User: How can a nanobody grip a mostly helical surface where aromatic rings, which favor oily partners, lie among lysines, which need water or an opposite charge? The target is a HEAT repeat domain-containing protein from Methanocella.

Target: MSDIAGLKDRDPKVRKKAVIAVGDAGGSGAVEELIALLDDPDDDVRLEAVVALGKIGDPRAVEPLIKKLKSYDYFYVRKKAGYTLYTFLKQERLDEGLRQKIRANWRSWYLT

Starting nanobody: QVQLQESGGGLVQAGGSLRLSCAASGSSITLDLMGWYRQAPGKQRELLASIFEFGFTNYADSVKDRFTISRDNAKNTVYLQINSLKPEDTAVYYCNSKLIRGPDSAIEYWGQGTQVTVSS

Modelled complex:
């Protein structure tokens, strides 16, 4: 069972571990909470939320990840968001509208 | 094991055109990024063009008006159309591909190269 309660803990180390556990579990039950954690004050929690959303693969994450990609977050967090959005493009059944939103905002960061 | 096989090189007169092809074999998975480099004698290998599985392209400024990259994902094949060839384009042209494993991690594959020689 996911550690959803840990996602709200005061200690960012506890939140980080909970995010990793929820992502590894792969269920869509915590997707909205993980999306909220994209704005967590701790950069490791934000990074792991990006990773977890990619592992879960729920398309609700697409627009929030595009927002993260275009934000003023640290480069390594934004780069992970770019990679995660690339993994959504590889999903065969991704809605065409969402696919086009990714294509419009995705940049070839891997070459730089 | 992915293997890249270039074809389409050869001798051509200045002003001519060639179409280079590079087919990937040894895996059924689509390669994330495919591209073309060249290396003239005594010079560093330079990136000419690359293309992602989903169609995003990049070109070196020096060639973007004369070279066009395209790919056929079903065949795992990348093409480079090279027009208005100049003697300065004489080089070994290498196919390159990457299988992206993470934001900073990729498995890279290289072809053996194909010679393009442009005579005046």
């Amino acid at each position: 069972m996911s550690d959803i309660a840990g996602l709200k803990d005061r200690d960012p180390k506890v939140r980080k571990k909970a995010v990793i556990a929820v992502g590894d579990a792969g269920g869509s039950g915590a997707v909205e909470e993980l999306i909220a954690l994209l704005d967590d004050p701790d950069d490791d929690v934000r990074l792991e939320a990006v990773v977890a959303l990619g592992k879960i693969g729920d398309p609700r994450a697409v627009e929030p990840l595009i927002k993260k990609l275009k934000s003023y977050d640290y480069f390594y967090v934004r780069k992970k968001a770019g990679y995660t959005l690339y993994t959504f493009l590889k999903q065969e059944r991704l809605d065409e509208g969402l696919r086009q939103k990714i294509r419009a905002n995705w940049r070839s960061w891997y070459l730089t | 094991q992915v293997q890249l096989q270039e074809s389409g090189g050869g001798l051509v007169q200045a002003g001519g055109s060639l179409r280079l092809s590079c087919a990937a074999s040894g895996s059924s998975i689509t390669l994330d990024l495919m591209g073309w480099y060249r290396q003239a004698p005594g010079k560093q290998r330079e990136l000419l063009a690359s293309i992602f599985e989903f169609g995003f392209t990049n070109y070196a400024d020096s060639v973007k008006d004369r070279f066009t990259i395209s790919r056929d994902n079903a065949k795992n094949t990348v093409y480079l159309q090279i027009n208005s060839l100049k003697p300065e384009d004489t080089a070994v042209y290498y196919c390159n591909s990457k299988l992206i494993r993470g934001p900073d991690s990729a498995i890279e594959y290289w072809g053996q190269g194909t010679q393009v020689t442009v005579s005046s």

Reply: It has to cover the nonpolar surface without stranding the charges. All structures and outcomes here come from computation, not measurement. Each step makes substitutions in the incumbent, the best nanobody so far, and is compared with it.

User: What about leucine in place of Phe54 and phenylalanine in place of Ile100?

Reply: In CDR2, Phe54 touches target Tyr86, Leu89, Lys90 and Arg103; in CDR3, Ile100 meets target Tyr83. The pair is a predicted loss. No reliable pose emerges, and neither substitution can be blamed alone.

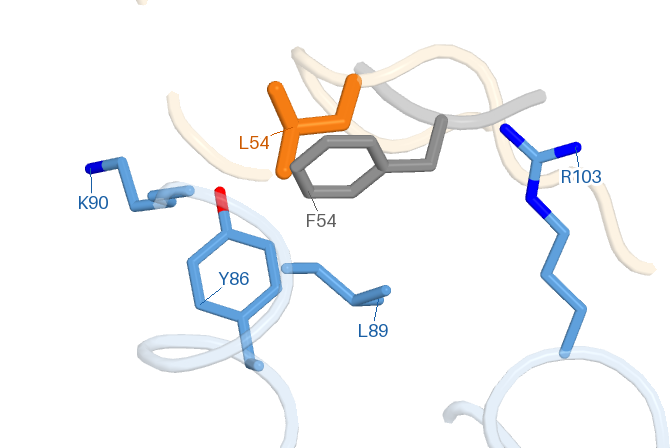
Leucine (orange) in place of Phe54 (gray), with target Tyr86, Leu89, Lys90 and Arg103 (blue). These views use one predicted model apiece and draw its polar contacts as dashes; a bond that most other predictions lack is treated as absent in the text.

User: And isoleucine in place of Glu53, with leucine in place of Ile100?

Reply: CDR2's Glu53 grazes target Tyr86 and Lys90, while Ile100 rests on target Tyr83. This variant is expected to be a weaker binder, its placement too uncertain to show why.

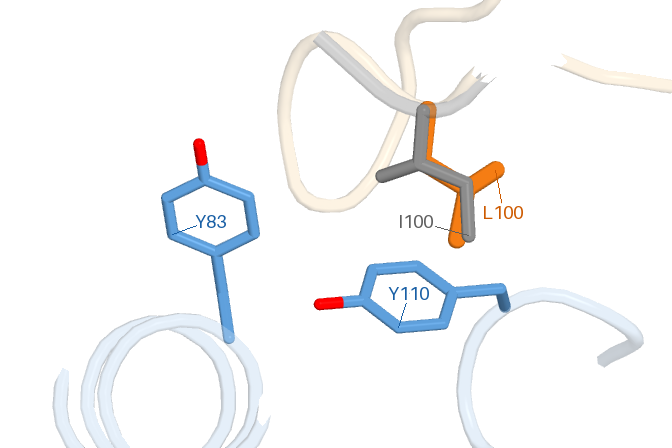
Leucine in place of Ile100, overlaid on the earlier pose, with target Tyr83 and Tyr110.

User: What does valine in place of Pro103 do?

Reply: This CDR3 proline lies against target Lys80 and Tyr83. Predicted binding is about unchanged, so the incumbent stays. The nanobody shifts, bringing valine to target Val51, Gly54 and Thr87. New hydrogen bonds may offset a lost salt bridge to target Lys79.

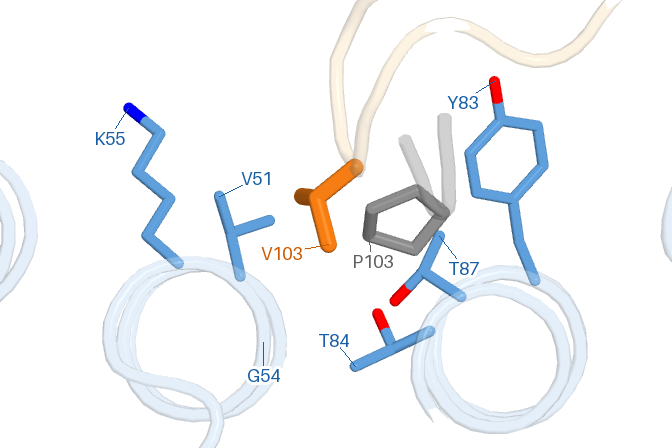
Valine in place of Pro103, with the old binder overlaid on the new pose, near target Val51, Gly54 and Thr87.

User: How about leucine in place of both Phe52 and Phe56?

Reply: Both CDR2 rings contact target Trp106, with Phe52 also reaching target Ser108 and Phe56 target Arg103. The result is a predicted loss, without a dependable pose. Removing both rings may cost too much packing.

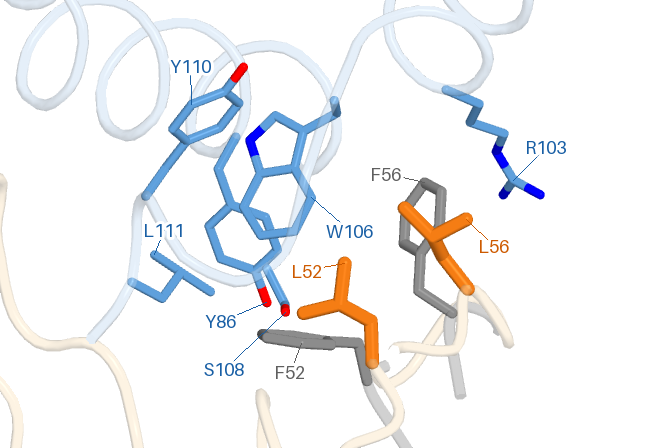
Leucine in place of Phe52 and Phe56, near target Arg103, Trp106 and Ser108.

User: Valine in place of Gly102, and leucine in place of Pro103?

Reply: Gly102 skims target Tyr83, and Pro103 meets that ring and target Lys80. A weaker binder is expected. The pose is unresolved, so crowding of CDR3 is only a guess.

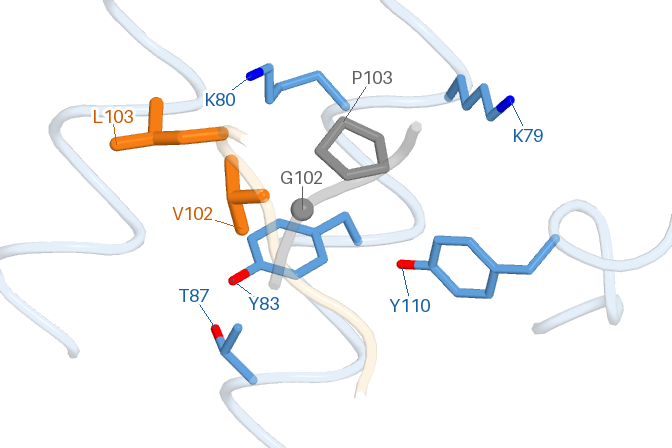
Valine in place of Gly102 and leucine in place of Pro103, overlaid on the earlier pose, near target Lys80 and Tyr83.

User: Asparagine in place of Ser50, and valine in place of Phe52?

Reply: CDR2's Ser50 has no steady partner; Phe52 leans on target Trp106 and Ser108. This is a predicted gain and becomes the incumbent. Valine keeps both contacts, and asparagine brushes target Ser108 and Thr112. The pose shifts, adding hydrogen bonds from Lys98 to target Leu111's backbone and from Ile100's backbone to target Lys90. That reseating may explain the gain, though neither substitution is isolated.

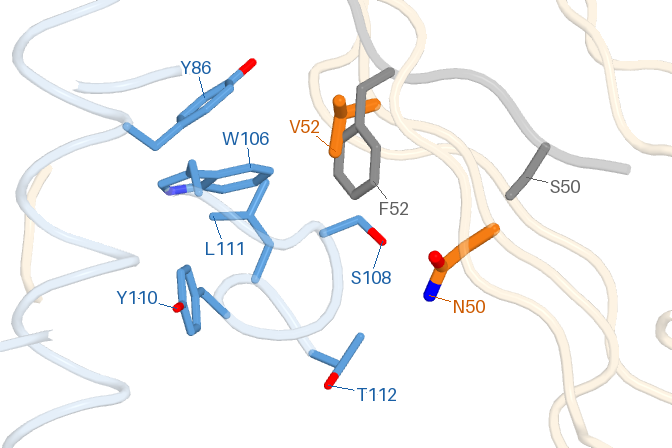
Asparagine in place of Ser50 and valine in place of Phe52, near target Trp106, Ser108 and Thr112.

User: What follows from threonine in place of Pro103?

Reply: Proline now nestles against target Val51, Gly54, Lys55 and Thr84, its backbone bonding to target Lys80. The substitution brings a predicted loss. Threonine contacts only target Gly54 and Thr87, and its hydroxyl may suit this patch poorly.

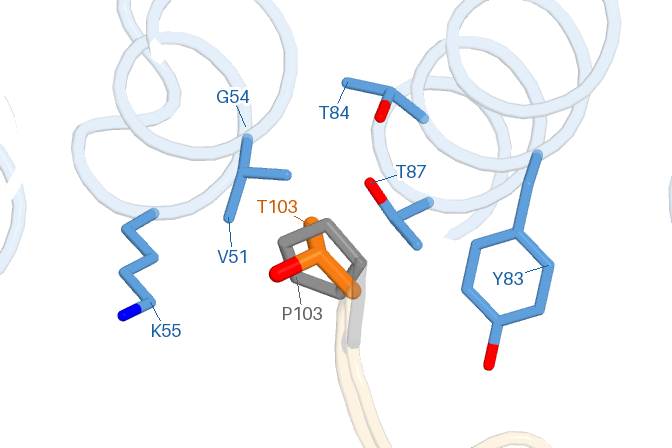
Threonine in place of Pro103, near target Val51, Gly54 and Thr87.

User: And glutamine in place of Phe56?

Reply: The ring rests on target Arg103 and Trp106. The variant is expected to be a stronger binder and is carried forward. Glutamine still lies against target Trp106 and hydrogen-bonds to the target backbone there and at Ser108, probably satisfying polar groups that phenylalanine cannot.

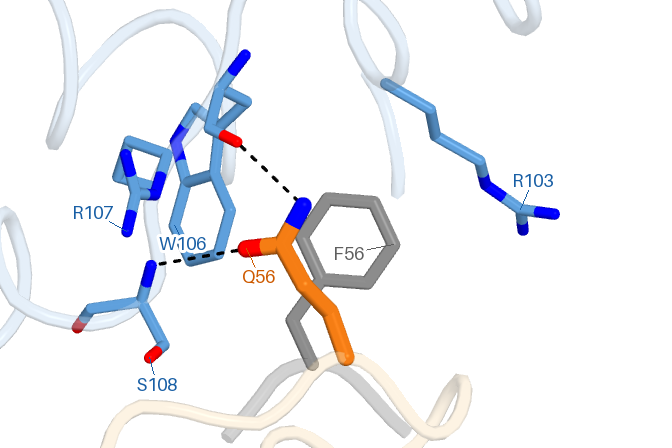
Glutamine in place of Phe56, near target Arg103, Trp106 and Ser108.

User: What about valine in place of Pro103 on this incumbent?

Reply: Proline still touches target Val51, Gly54, Lys55, Lys80 and Thr84. This time valine gives a predicted gain and is kept. It meets target Gly54, Lys55, Thr84 and Thr87, while the binder's Gly102 and Ser105 backbones bond to target Tyr83. Given its earlier neutral result, the benefit apparently depends on the intervening CDR2 substitutions.

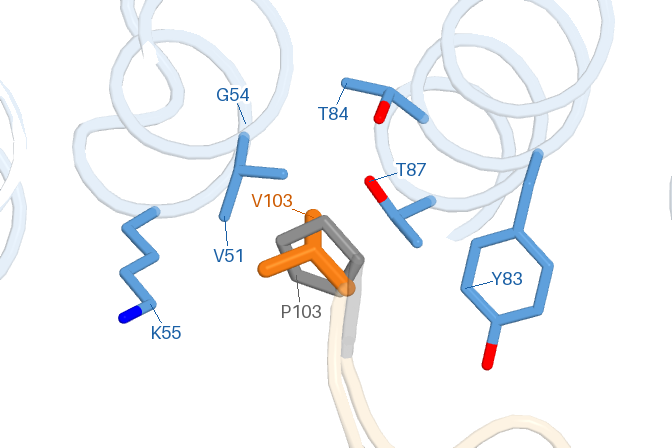
Valine in place of Pro103, near target Gly54, Lys55, Thr84 and Thr87.

User: Leucine in place of Thr57?

Reply: This CDR2 threonine only grazes target Ser108. Predicted binding holds level, and the incumbent stays. Leucine is equally peripheral, and one hydrogen bond is traded for another elsewhere.

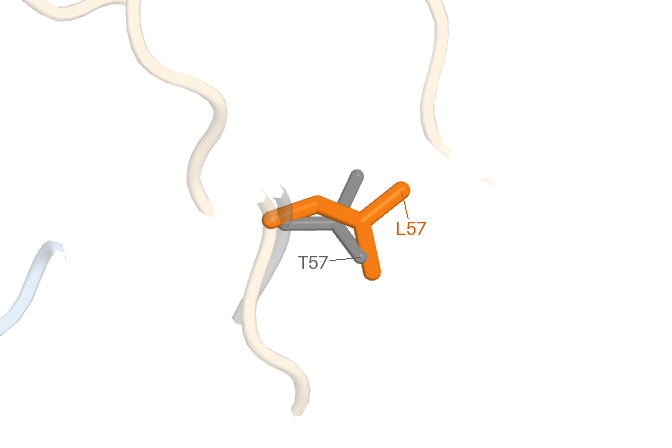
Leucine in place of Thr57, with no target residue near enough to draw.

User: Arginine in place of Met34, with glutamate in place of Asp104?

Reply: CDR1's Met34 has no steady contact; CDR3's Asp104 forms a salt bridge with target Lys55. A predicted gain makes this the incumbent. Glutamate keeps the bridge and adds packing against target Val51 and Lys55. Its extra methylene may help, but arginine, though also without steady contact, could contribute indirectly.

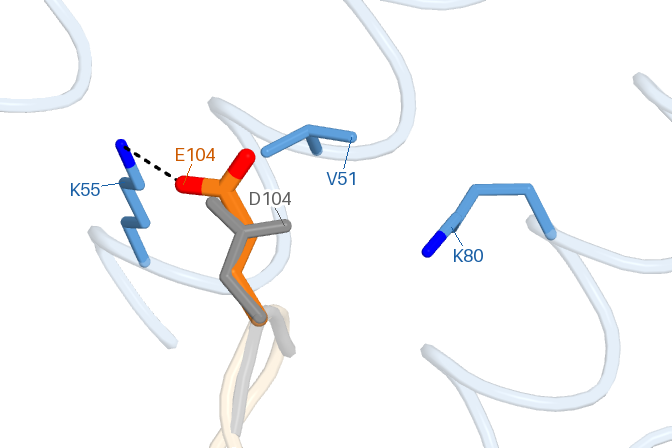
Glutamate in place of Asp104, near target Val51, Lys55 and Lys80.

User: How does leucine in place of Ile100 fare alone?

Reply: Isoleucine sits among target Tyr83, Tyr86 and Leu111, its backbone bonded to target Lys90. The predicted loss is large. Leucine keeps all those partners, so they do not explain it; isoleucine's branching near the backbone may fit or brace the loop better.

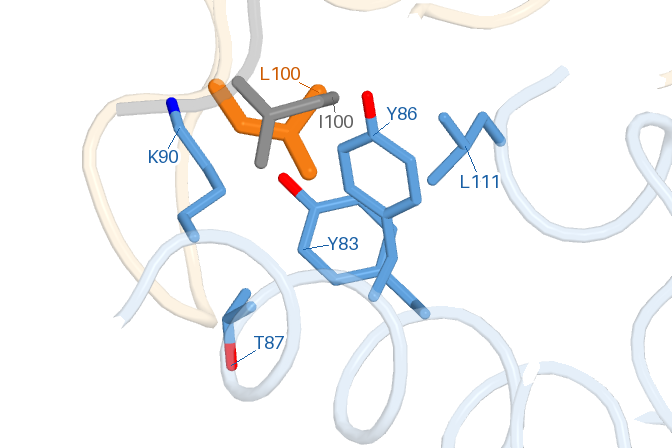
Leucine in place of Ile100, near target Tyr83, Tyr86, Lys90 and Leu111.

User: Histidine in place of Asn58?

Reply: This CDR2 asparagine now just brushes target Ser108 and Trp109. Little change in binding is predicted, so asparagine stays. Histidine skims only target Ser108, probably too lightly to matter.

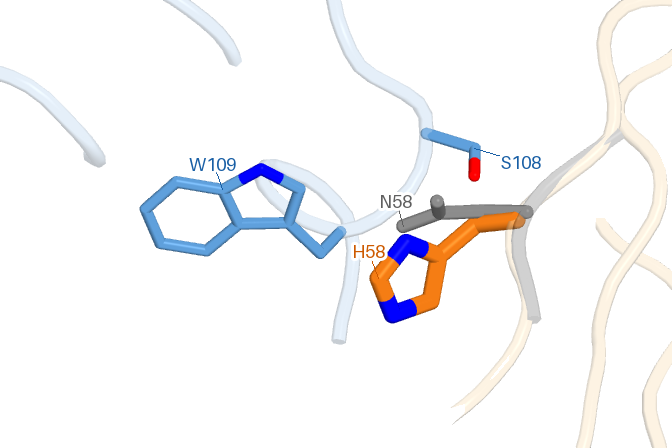
Histidine in place of Asn58, near target Ser108 and Trp109.

User: And glutamate in place of Asp32?

Reply: In CDR1, Asp32 presses against target Tyr86 and Lys90, with a hydrogen bond to the first and a salt bridge to the second. The variant is expected to be a much weaker binder. Glutamate keeps the bridge but loses the hydrogen bond and the lysine packing. Although the binder's Glu53 now bonds to the tyrosine, the shorter acid seems to fit better.

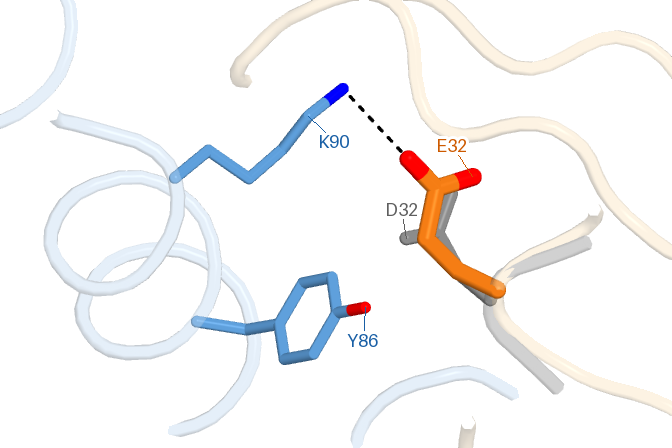
Glutamate in place of Asp32, near target Tyr86 and Lys90.

User: Methionine in place of Gly102?

Reply: Glycine's backbone hydrogen-bonds to target Tyr83. Methionine brings a predicted loss. The bond survives, leaving the cause unclear; the loop may need glycine's flexibility.

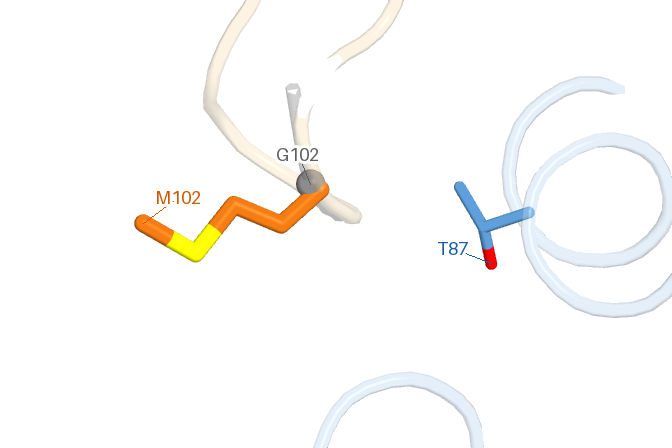
Methionine in place of Gly102, near target Thr87.

User: What about histidine in place of Asn58 together with isoleucine in place of Leu99?

Reply: Asn58 lightly touches target Ser108 and Trp109, and CDR3's Leu99 grazes target Lys90. Expected binding is much the same, and neither is adopted. Histidine skims target Ser108 and isoleucine has no steady partner, suggesting both positions are marginal.

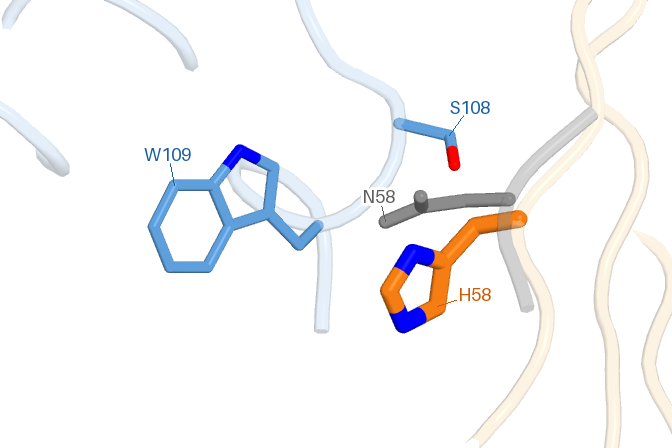
Histidine in place of Asn58, beside target Ser108 and Trp109.

User: Tyrosine in place of Glu53?

Reply: Glu53 makes only glancing contact with target Tyr86. A large predicted loss follows. The new ring lies against that tyrosine, while the binder's Ser105 loses its bond to target Tyr83. Added bulk, or lost negative charge near a basic surface, may be responsible.

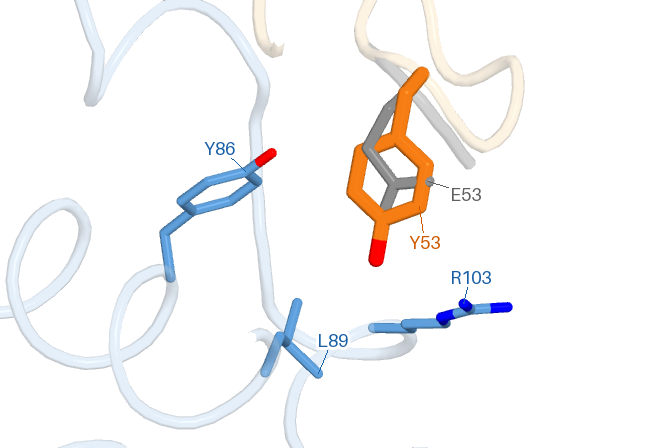
Tyrosine in place of Glu53, near target Tyr86, Leu89 and Arg103.

User: Lysine in place of Asn50, and leucine in place of Lys98?

Reply: Asn50 hydrogen-bonds to target Ser108, and CDR3's Lys98 to the backbone of target Leu111 and Thr112. A much weaker binder is expected. The new lysine rests on target Thr112, and leucine hardly reaches target Leu111. The missing bonds are the likely cause, though the two effects cannot be separated.

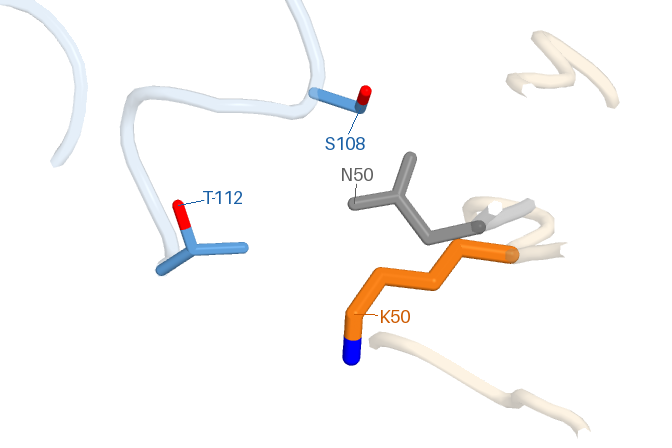
Lysine in place of Asn50, near target Ser108 and Thr112.

User: Isoleucine in place of Leu33?

Reply: This CDR1 leucine contacts target Leu111. Predicted binding scarcely moves, so the incumbent stands. Isoleucine keeps the contact, suggesting either shape serves.

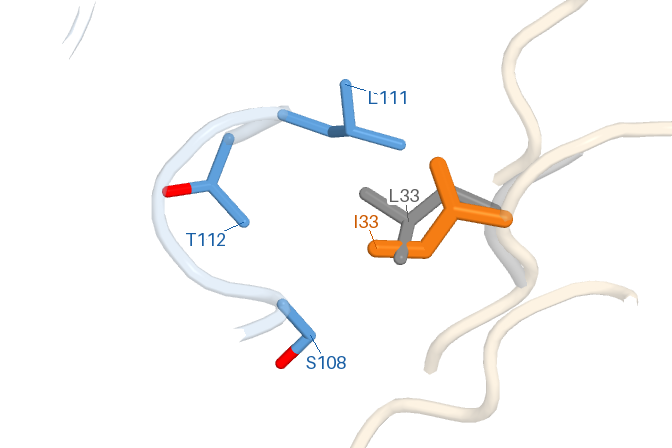
Isoleucine in place of Leu33, near target Ser108, Leu111 and Thr112.

User: Which design comes out best overall?

Reply: The incumbent carrying Arg34, Asn50, Val52, Gln56, Val103 and Glu104. Its interface is confidently modelled, and it is expected to be a much stronger binder than the start.

Its sequence: QVQLQESGGGLVQAGGSLRLSCAASGSSITLDLRGWYRQAPGKQRELLANIVEFGQTNYADSVKDRFTISRDNAKNTVYLQINSLKPEDTAVYYCNSKLIRGVESAIEYWGQGTQVTVSS

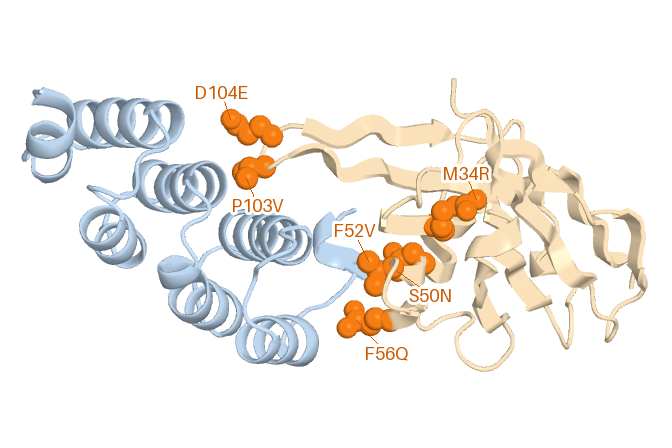
The final complex, with the target pale blue, the binder pale orange and side chains that differ from the start as orange spheres.

User: What does this target want from a binder?

Reply: The predictions favor a closely fitted nonpolar center: Ile100 against target Tyr83, Tyr86 and Leu111, Val52 and Phe54 against target Tyr86 and Trp106, and compact Val103 over target Gly54.

Around it, they favor acids of suitable reach, with Asp32 at target Lys90 and, less certainly, Glu104 at target Lys55. The amides of Asn50 and Gln56 and the amine of Lys98 supply hydrogen bonds along the target's Trp106 to Thr112 stretch.

They disfavor leucine at binder position 100, a longer acid at 32, tyrosine at 53, bulk at 102, threonine at 103, and giving up the hydrogen bonds at 50 and 98 together.